The target is a DUF4440 domain-containing protein from Ruminococcus. Its binding site consists mainly of strands and their adjoining loops, where aromatic side chains lie beside polar groups and exposed backbone.

Target sequence: MLWREQKTNGMIYPESSEESAVLKAFETMQQAMIDKDMDTLDKVIKAGTIFTHMSGKQQTKAEYFAEIKNGTLNYYGYHIADLFISVDEDHAVLTCTTTLDANVYGFSGSWDLHTNAYFEKTNGEWIYCNNQER

Starting minibinder, 94 residues: QSEAERNERPLQTIRRRQREAERARRENPSASDLDMFEDFYAIVKHYLEQLERQPGNTPAKRKFIRQIRRLLRKLKRTLRAFRREIERLERRRQ

Backbone model:
């Protein structure tokens, strides 16, 4: 069965149930971006999260969501390579190369992004957040 | 569809955005528009850098890279002028 092969090419496979849950949270986020499922996206991203654009511009969660909703940002697919996940109690870091197929500001292309994604476990769910010093 | 034909749509998009940036700078400059055009510049620049790293260097690809570079230089000049105008307007409001 090969339907997931593209998501695992060049990656270190999750080794625990918590690592699998973090990966699932990340993939849920990517798919919600593709589907423009704003309710799901809102649930998997912590309030107050700040997104840093390639230009260095920072956007609030609401500003980022508005760009997805209004068609400024459009995502069509993703691919994960070189995956590494580290879980420490209720905090996790996911690093990978994320290839996004997108139309961004009217320009269609495919971008390889160096991803450092931070998660915290809240009420049994892994939620995307900014890097936090403990 | 040939490689050159596939490359034309991205080029048309970059040209359109550059013309839009020039118009916005001249007619109704705003910080939010500048931010949007700088974001566009950044995503095209990233795309170009990836394209330059990929194997396979056909004549069509080399031409495409040259065309993107030329358009990005033109856009960058426009954005520098745009930023100067925004800064000028902000100083007058102080």
């Amino acid at each position: 069965m090969l339907w997931r092969e593209q998501k695992t090419n060049g990656m270190i496979y999750p080794e625990s149930s918590e690592e699998s849950a973090v990966l699932k949270a990340f993939e849920t986020m990517q798919q919600a971006m593709i589907d423009k499922d704003m309710d799901t996206l809102d649930k998997v991203i912590k309030a107050g999260t700040i997104f840093t654009h390639m230009s260095g511009k920072q956007q609030t969660k609401a500003e980022y969501f508005a760009e997805i909703k209004n068609g400024t940002l459009n995502y069509y697919g993703y691919h994960i390579a070189d995956l590494f996940i580290s879980v420490d109690e209720d905090h996790a870091v996911l690093t990978c190369t994320t290839t996004l197929d997108a139309n961004v500001y009217g320009f269609s292309g495919s971008w390889d992004l160096h991803t450092n994604a931070y998660f915290e476990k809240t009420n049994g769910e892994w939620i995307y957040c900014n890097n936090q010093e403990r | 569809q040939s490689e050159a034909e596939r490359n034309e749509r991205p080029l048309q998009t970059i040209r359109r955005r550059q013309r839009e940036a020039e118009r916005a700078r001249r007619e109704n400059p705003s910080a939010s528009d500048l931010d949007m055009f700088e974001d566009f510049y950044a995503i095209v620049k990233h795309y170009l850098e990836q394209l330059e790293r990929q194997p396979g260097n056909t004549p069509a690809k080399r031409k495409f890279i040259r065309q993107i570079r030329r358009l990005l230089r033109k856009l960058k000049r426009t954005l520098r002028a745009f930023r100067r105008e925004i800064e000028r307007l902000e100083r007058r409001r102080q």

The binder's first helix rests against target residues Y105 to F107. Its second helix runs from the target's H53, S55 and K57 across a hydrophobic patch of M54, V104 and W111 to the backbone of S110 and D112. All structures and binding effects here are computed, and none has been measured. Each candidate is built on the running best, initially the starting design, and compared with it.

## Candidate 1: M36W+D39L

M36W+D39L, in the second helix, is predicted to impair binding. W36 touches target Y105 as methionine did. L39 stays against target K57 and Y105, but gives up aspartate's salt bridge to K57 and hydrogen bonds to H53, S55 and Y105. Leucine may suit this polar patch poorly, though the bulkier W36 could also be responsible.

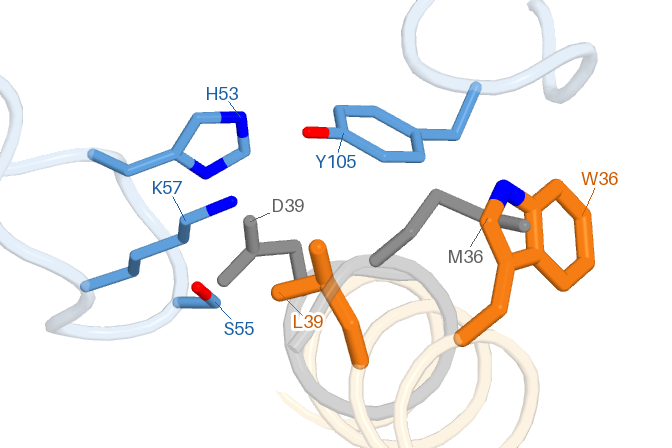
M36W+D39L near target H53, S55, K57 and Y105, with old side chains in gray, new ones in orange and target residues in blue. Here and below, any dashes link polar atoms that lie close in one sampled model; the text counts only contacts that most of the models share.

## Candidate 2: I14Y+E38I

I14Y+E38I is predicted to impair binding severely. In the running best, I14 on the first helix lies against target F107, while E38 on the second only grazes target S55. The candidate cannot be placed reliably on the target, so crowding of F107 by the larger tyrosine is only a possibility.

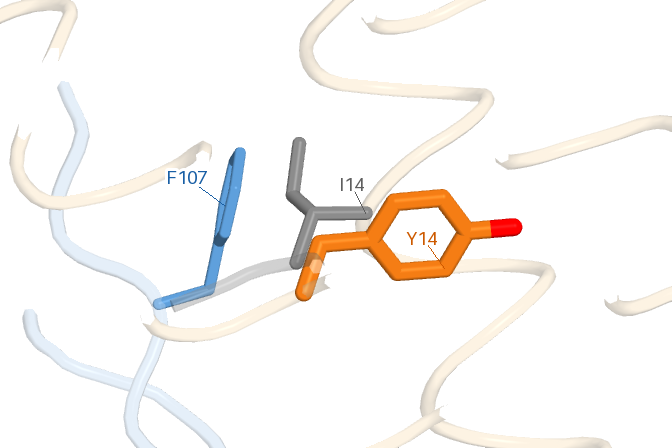
I14Y beside target F107.

## Candidate 3: D39K+Q50L

With D39K+Q50L, predicted binding is essentially unchanged, and the starting design stays. K39 touches target H53 and K57 without aspartate's hydrogen bonds or salt bridge. Farther along the helix, L50 keeps contact with target W111 but loses glutamine's hydrogen bonds to the S110 and D112 backbone. The contacts do not explain why this costs so little, which cautions against assuming that every polar bond is essential.

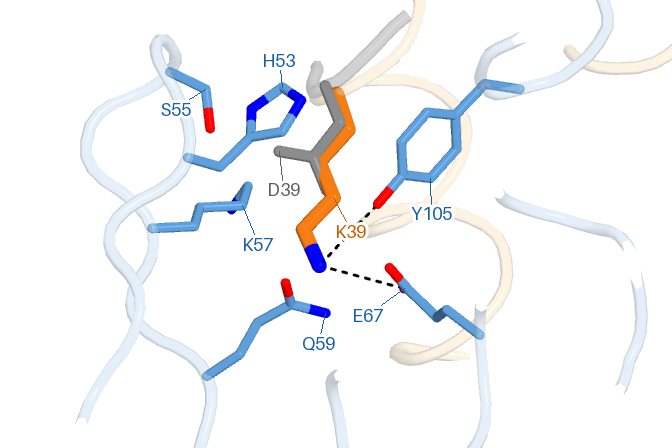
D39K among target H53, S55, K57 and Y105.

## Candidate 4: I14M+I43F

Combining I14M+I43F is predicted to impair binding greatly. M14 still meets target F107, and F43, in the middle of the interface, adds target Y105 and F107 to isoleucine's partners M54, V104 and W111. However, its backbone hydrogen bond to W111 disappears, as does the bond from binder R17 to the target Y105 backbone. A side chain can touch more of the target while the overall fit apparently suffers.

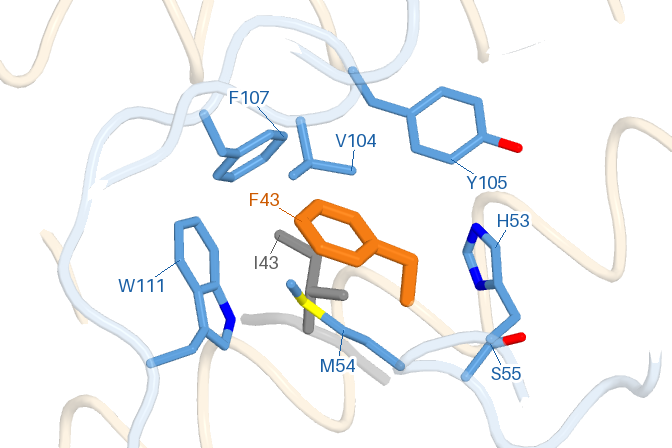
I43F with target M54, V104, Y105, F107 and W111.

## Candidate 5: I43M+Y47K

I43M+Y47K is predicted to impair binding sharply. The original I43 sits on the target's hydrophobic patch, and Y47 covers target F107 and G109. No dependable binding arrangement emerges for the candidate. Flexible replacements, one of them charged, plausibly cover this nonpolar surface less well.

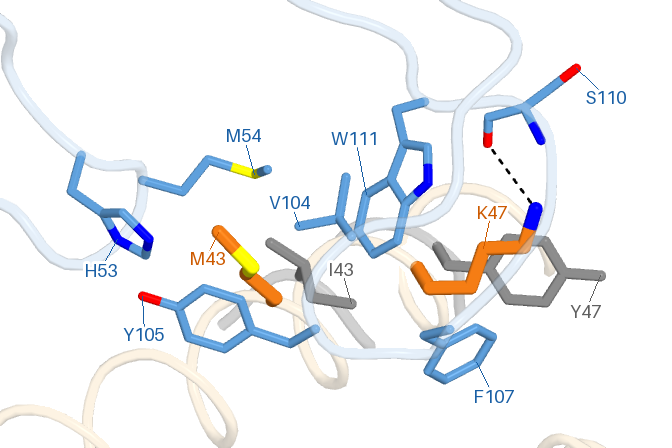
I43M+Y47K near target M54, V104, F107 and W111.

## Candidate 6: D39E+Y47F

D39E+Y47F is predicted to improve binding and becomes the running best. The longer E39 keeps a hydrogen bond to target S55 and contact with H53 and Y105, although the K57 salt bridge is lost. F47, lacking tyrosine's hydroxyl, stays on target F107 and leaves G109. Extra reach at 39 or a less polar ring at 47 may help, but the contacts show no clear cause.

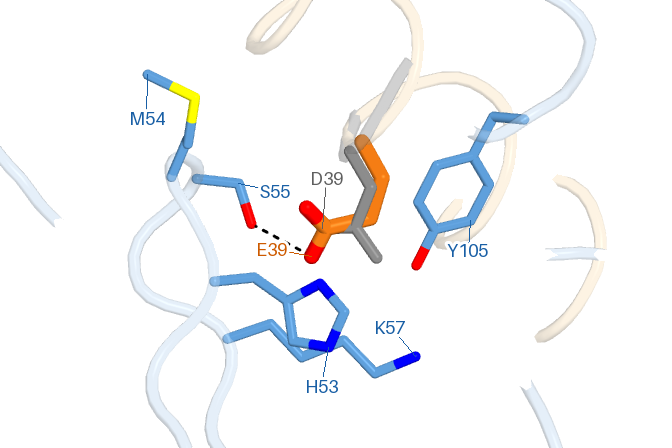
D39E beside target H53, M54, S55, K57 and Y105.

## Candidate 7: M36N+I43W

M36N+I43W is predicted to improve binding greatly, and both substitutions are carried forward. N36 retains methionine's contact with target Y105. W43 no longer touches target F107 but keeps M54, V104, Y105 and W111, including the backbone hydrogen bond to W111, while binder E39 settles against target S55. The broad indole ring may fill the hydrophobic patch better than isoleucine, though its effect cannot be separated from that of N36.

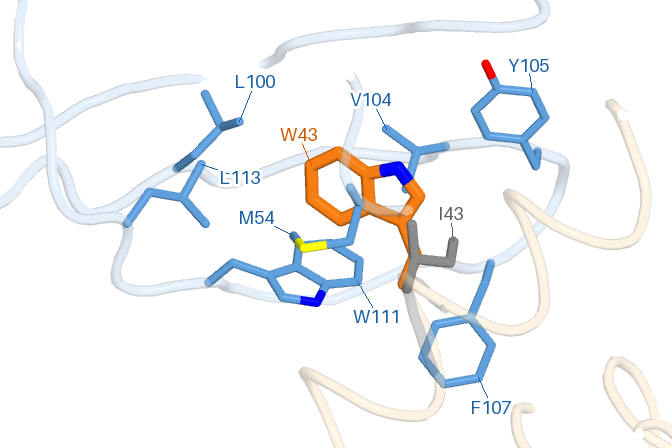
I43W among target M54, L100, V104, W111 and L113.

## Candidate 8: E39Q+Q50D

E39Q+Q50D is predicted to impair binding strongly. In the running best, E39 hydrogen-bonds to target S55 and the M54 and S55 backbone, and Q50 to the target backbone at S110 and D112. The candidate's own placement is uncertain. Aspartate is shorter than glutamine, lacks its hydrogen-bond donor and may be repelled by target D112; neutralizing position 39 could also contribute.

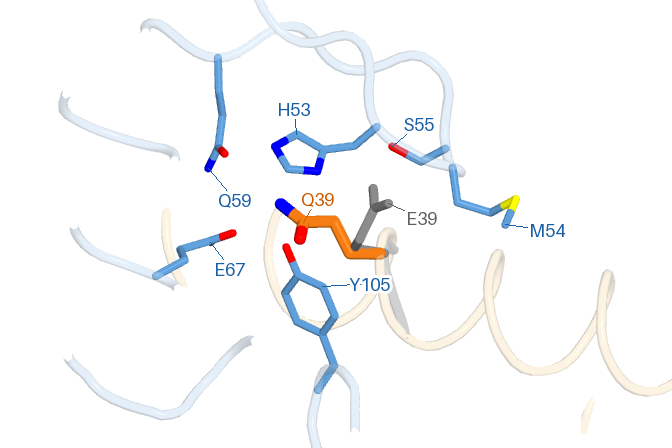
E39Q overlaid on the earlier design's pose, near target H53, M54, S55 and Y105.

## Candidate 9: F47I+Q50V

The pair F47I+Q50V is predicted to impair binding markedly. It removes the ring lying against target F107 and W111 and the amide that bonds to the target backbone, leaving no trustworthy model of the complex. Both replacements are shorter and branch close to the backbone, so they may reach the target poorly.

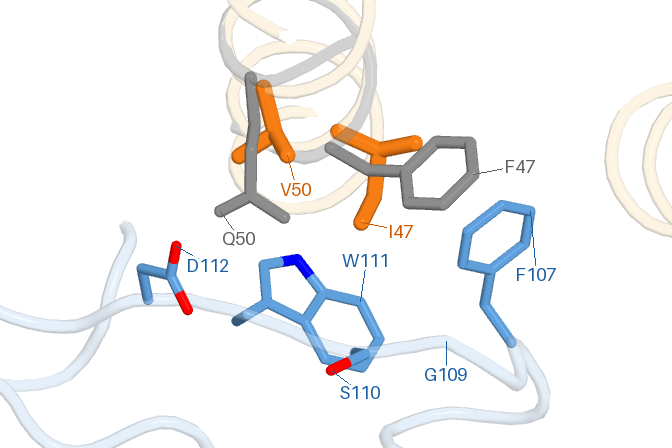
F47I+Q50V overlaid on the earlier design's pose, with target F107, S110, W111 and D112.

## Candidate 10: E39D+V44R

E39D+V44R is predicted to impair binding severely. Beforehand, E39 bonds to target M54 and S55, and V44 nestles against target F107; the new contacts cannot be assigned reliably. Since the starting design accommodates D39, the likelier culprit is a long, charged arginine at a small hydrophobic contact.

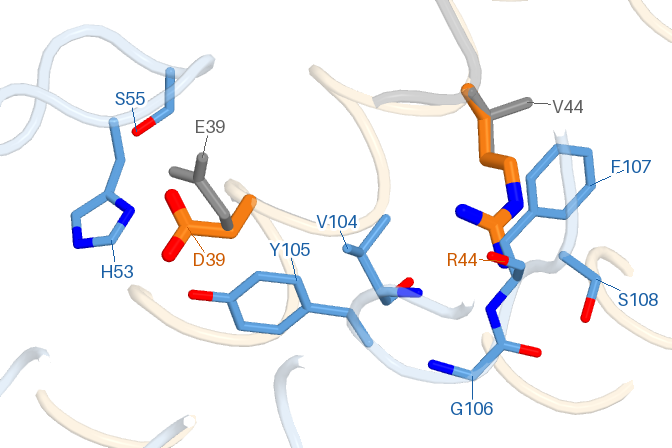
E39D+V44R superimposed on the earlier design's pose, near target H53, S55, Y105 and F107.

## Candidate 11: E38A+A42D

Introducing E38A+A42D is predicted to impair binding greatly. E38 only brushes target S55, whereas A42 sits directly against M54 and S55. The candidate has no well-defined position on the target. Aspartate may be too large and too charged for the space that alanine's methyl group occupies.

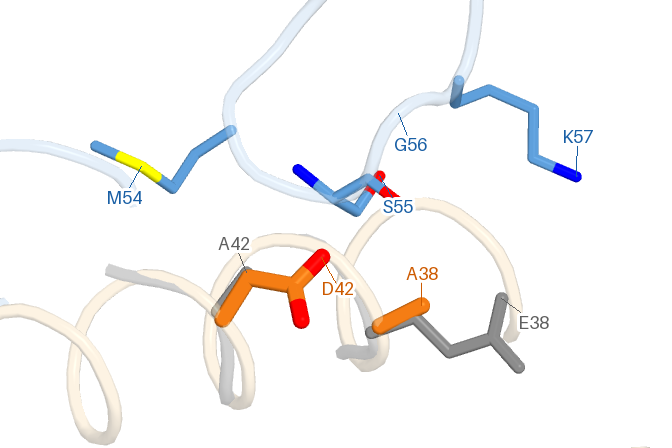
E38A+A42D overlaid on the earlier design's pose, beside target M54, S55, G56 and K57.

## Candidate 12: R17A+W43V

R17A+W43V is predicted to impair binding substantially. On the first helix, A17 loses arginine's hydrogen bond to the target Y105 backbone and makes no lasting contact. V43 still touches target V104 and Y105 but lets go of M54 and W111. New hydrogen bonds elsewhere, from binder N36 to target K57 and binder H46 to the target S110 backbone, apparently cannot make up for the losses.

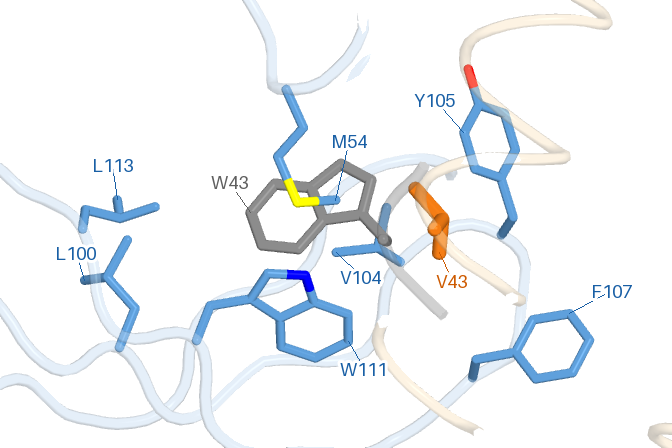
W43V with target M54, V104, Y105 and W111.

## Candidate 13: P10I+W43F

P10I+W43F is predicted to impair binding sharply. I10, on the first helix, meets target F107 as proline did, and F43 keeps tryptophan's partners. The losses appear elsewhere: binder T13 and I14 leave target F107, and binder F47 leaves target W111. Either the smaller ring or the removal of proline may shift how the helices sit.

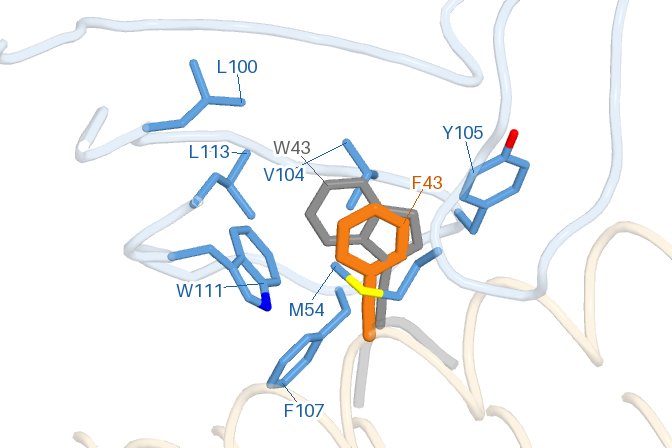
W43F among target M54, V104, Y105, F107 and W111.

## Candidate 14: D35Y+H46W

D35Y+H46W is predicted to impair binding strongly. In the running best's second helix, D35 forms a salt bridge with target K57, and H46 lies against target M54 and W111. Modeling leaves the candidate's orientation unresolved. Tyrosine cannot keep the salt bridge, and another tryptophan a turn from binder W43 may overfill the patch.

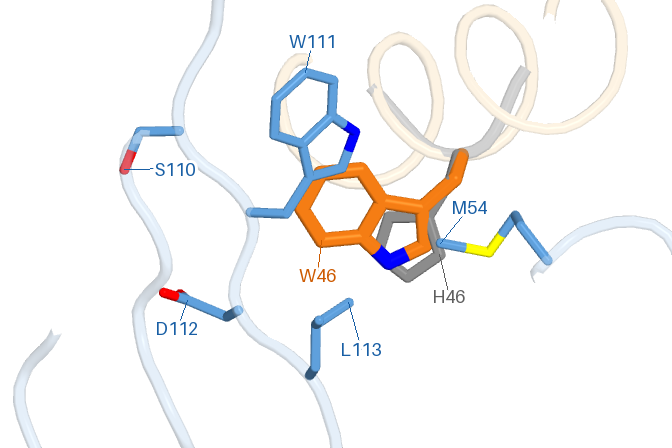
H46W superimposed on the earlier design's pose, near target M54, W111, D112 and L113.

## Candidate 15: P10R+T13V

P10R+T13V is predicted to improve binding, making this the running best. R10 keeps contact with target F107 and adds a hydrogen bond to the S108 backbone, which proline cannot donate. V13, similar in shape to threonine but nonpolar, touches target G106 as well as F107. Binder N36 gains a hydrogen bond to target K57 as binder D35 loses its salt bridge. A closer fit of the first helix may account for the gain.

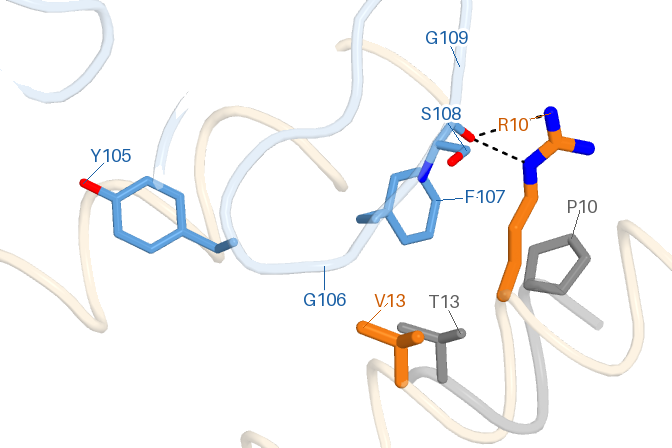
P10R+T13V beside target G106, F107 and S108.

## Candidate 16: R17K+F47L

R17K+F47L is predicted to impair binding and is not kept. K17 only skims target Y105, against which arginine rested. L47 retains target F107 and W111 but loses G109. The flat groups of arginine and phenylalanine may cover these surfaces better than their chemically similar replacements.

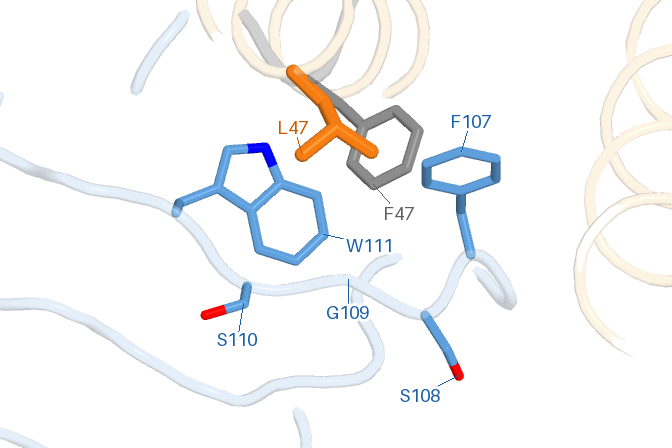
F47L near target F107, G109 and W111.

## The resulting design

The overall best is candidate 15, which carries P10R+T13V+M36N+D39E+I43W+Y47F. Together these substitutions are predicted to improve binding greatly over the start, and the interface is modeled with confidence.

Final sequence: QSEAERNERRLQVIRRRQREAERARRENPSASDLDNFEEFYAWVKHFLEQLERQPGNTPAKRKFIRQIRRLLRKLKRTLRAFRREIERLERRRQ

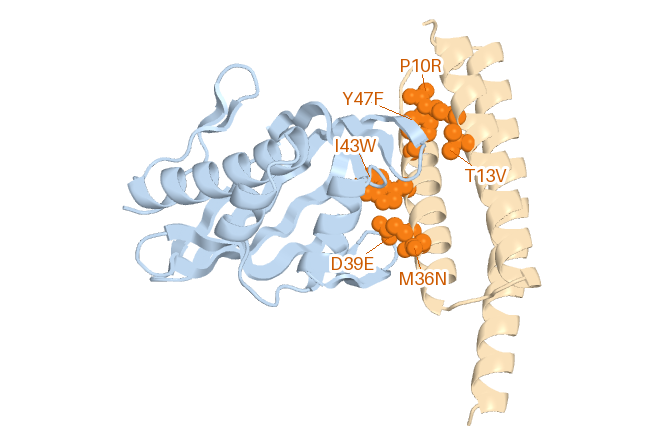
The final complex, with the target in pale blue, the binder in pale orange and side chains that differ from the start as orange spheres.

Because substitutions come in pairs, the preference at any single position is an inference. The predictions favor a large aromatic center: binder W43 contacts target M54, L100, V104, W111 and L113, flanked by binder H46 and F47. Around target F107, they favor nonpolar side chains at binder positions 13, 14, 44 and 47, with arginines at 10 and 17 reaching the target's S108 backbone and Y105, respectively.

At the polar edges, the favored design uses N36 to bond to target K57, E39 to target S55 and nearby backbone, and Q50 to the target backbone at S110 and D112. A salt bridge to K57 appears dispensable. The predictions argue against charge at binder positions 42 and 44, extra bulk at 14 and 46, loss of the ring at 47, and anything smaller than tryptophan at 43.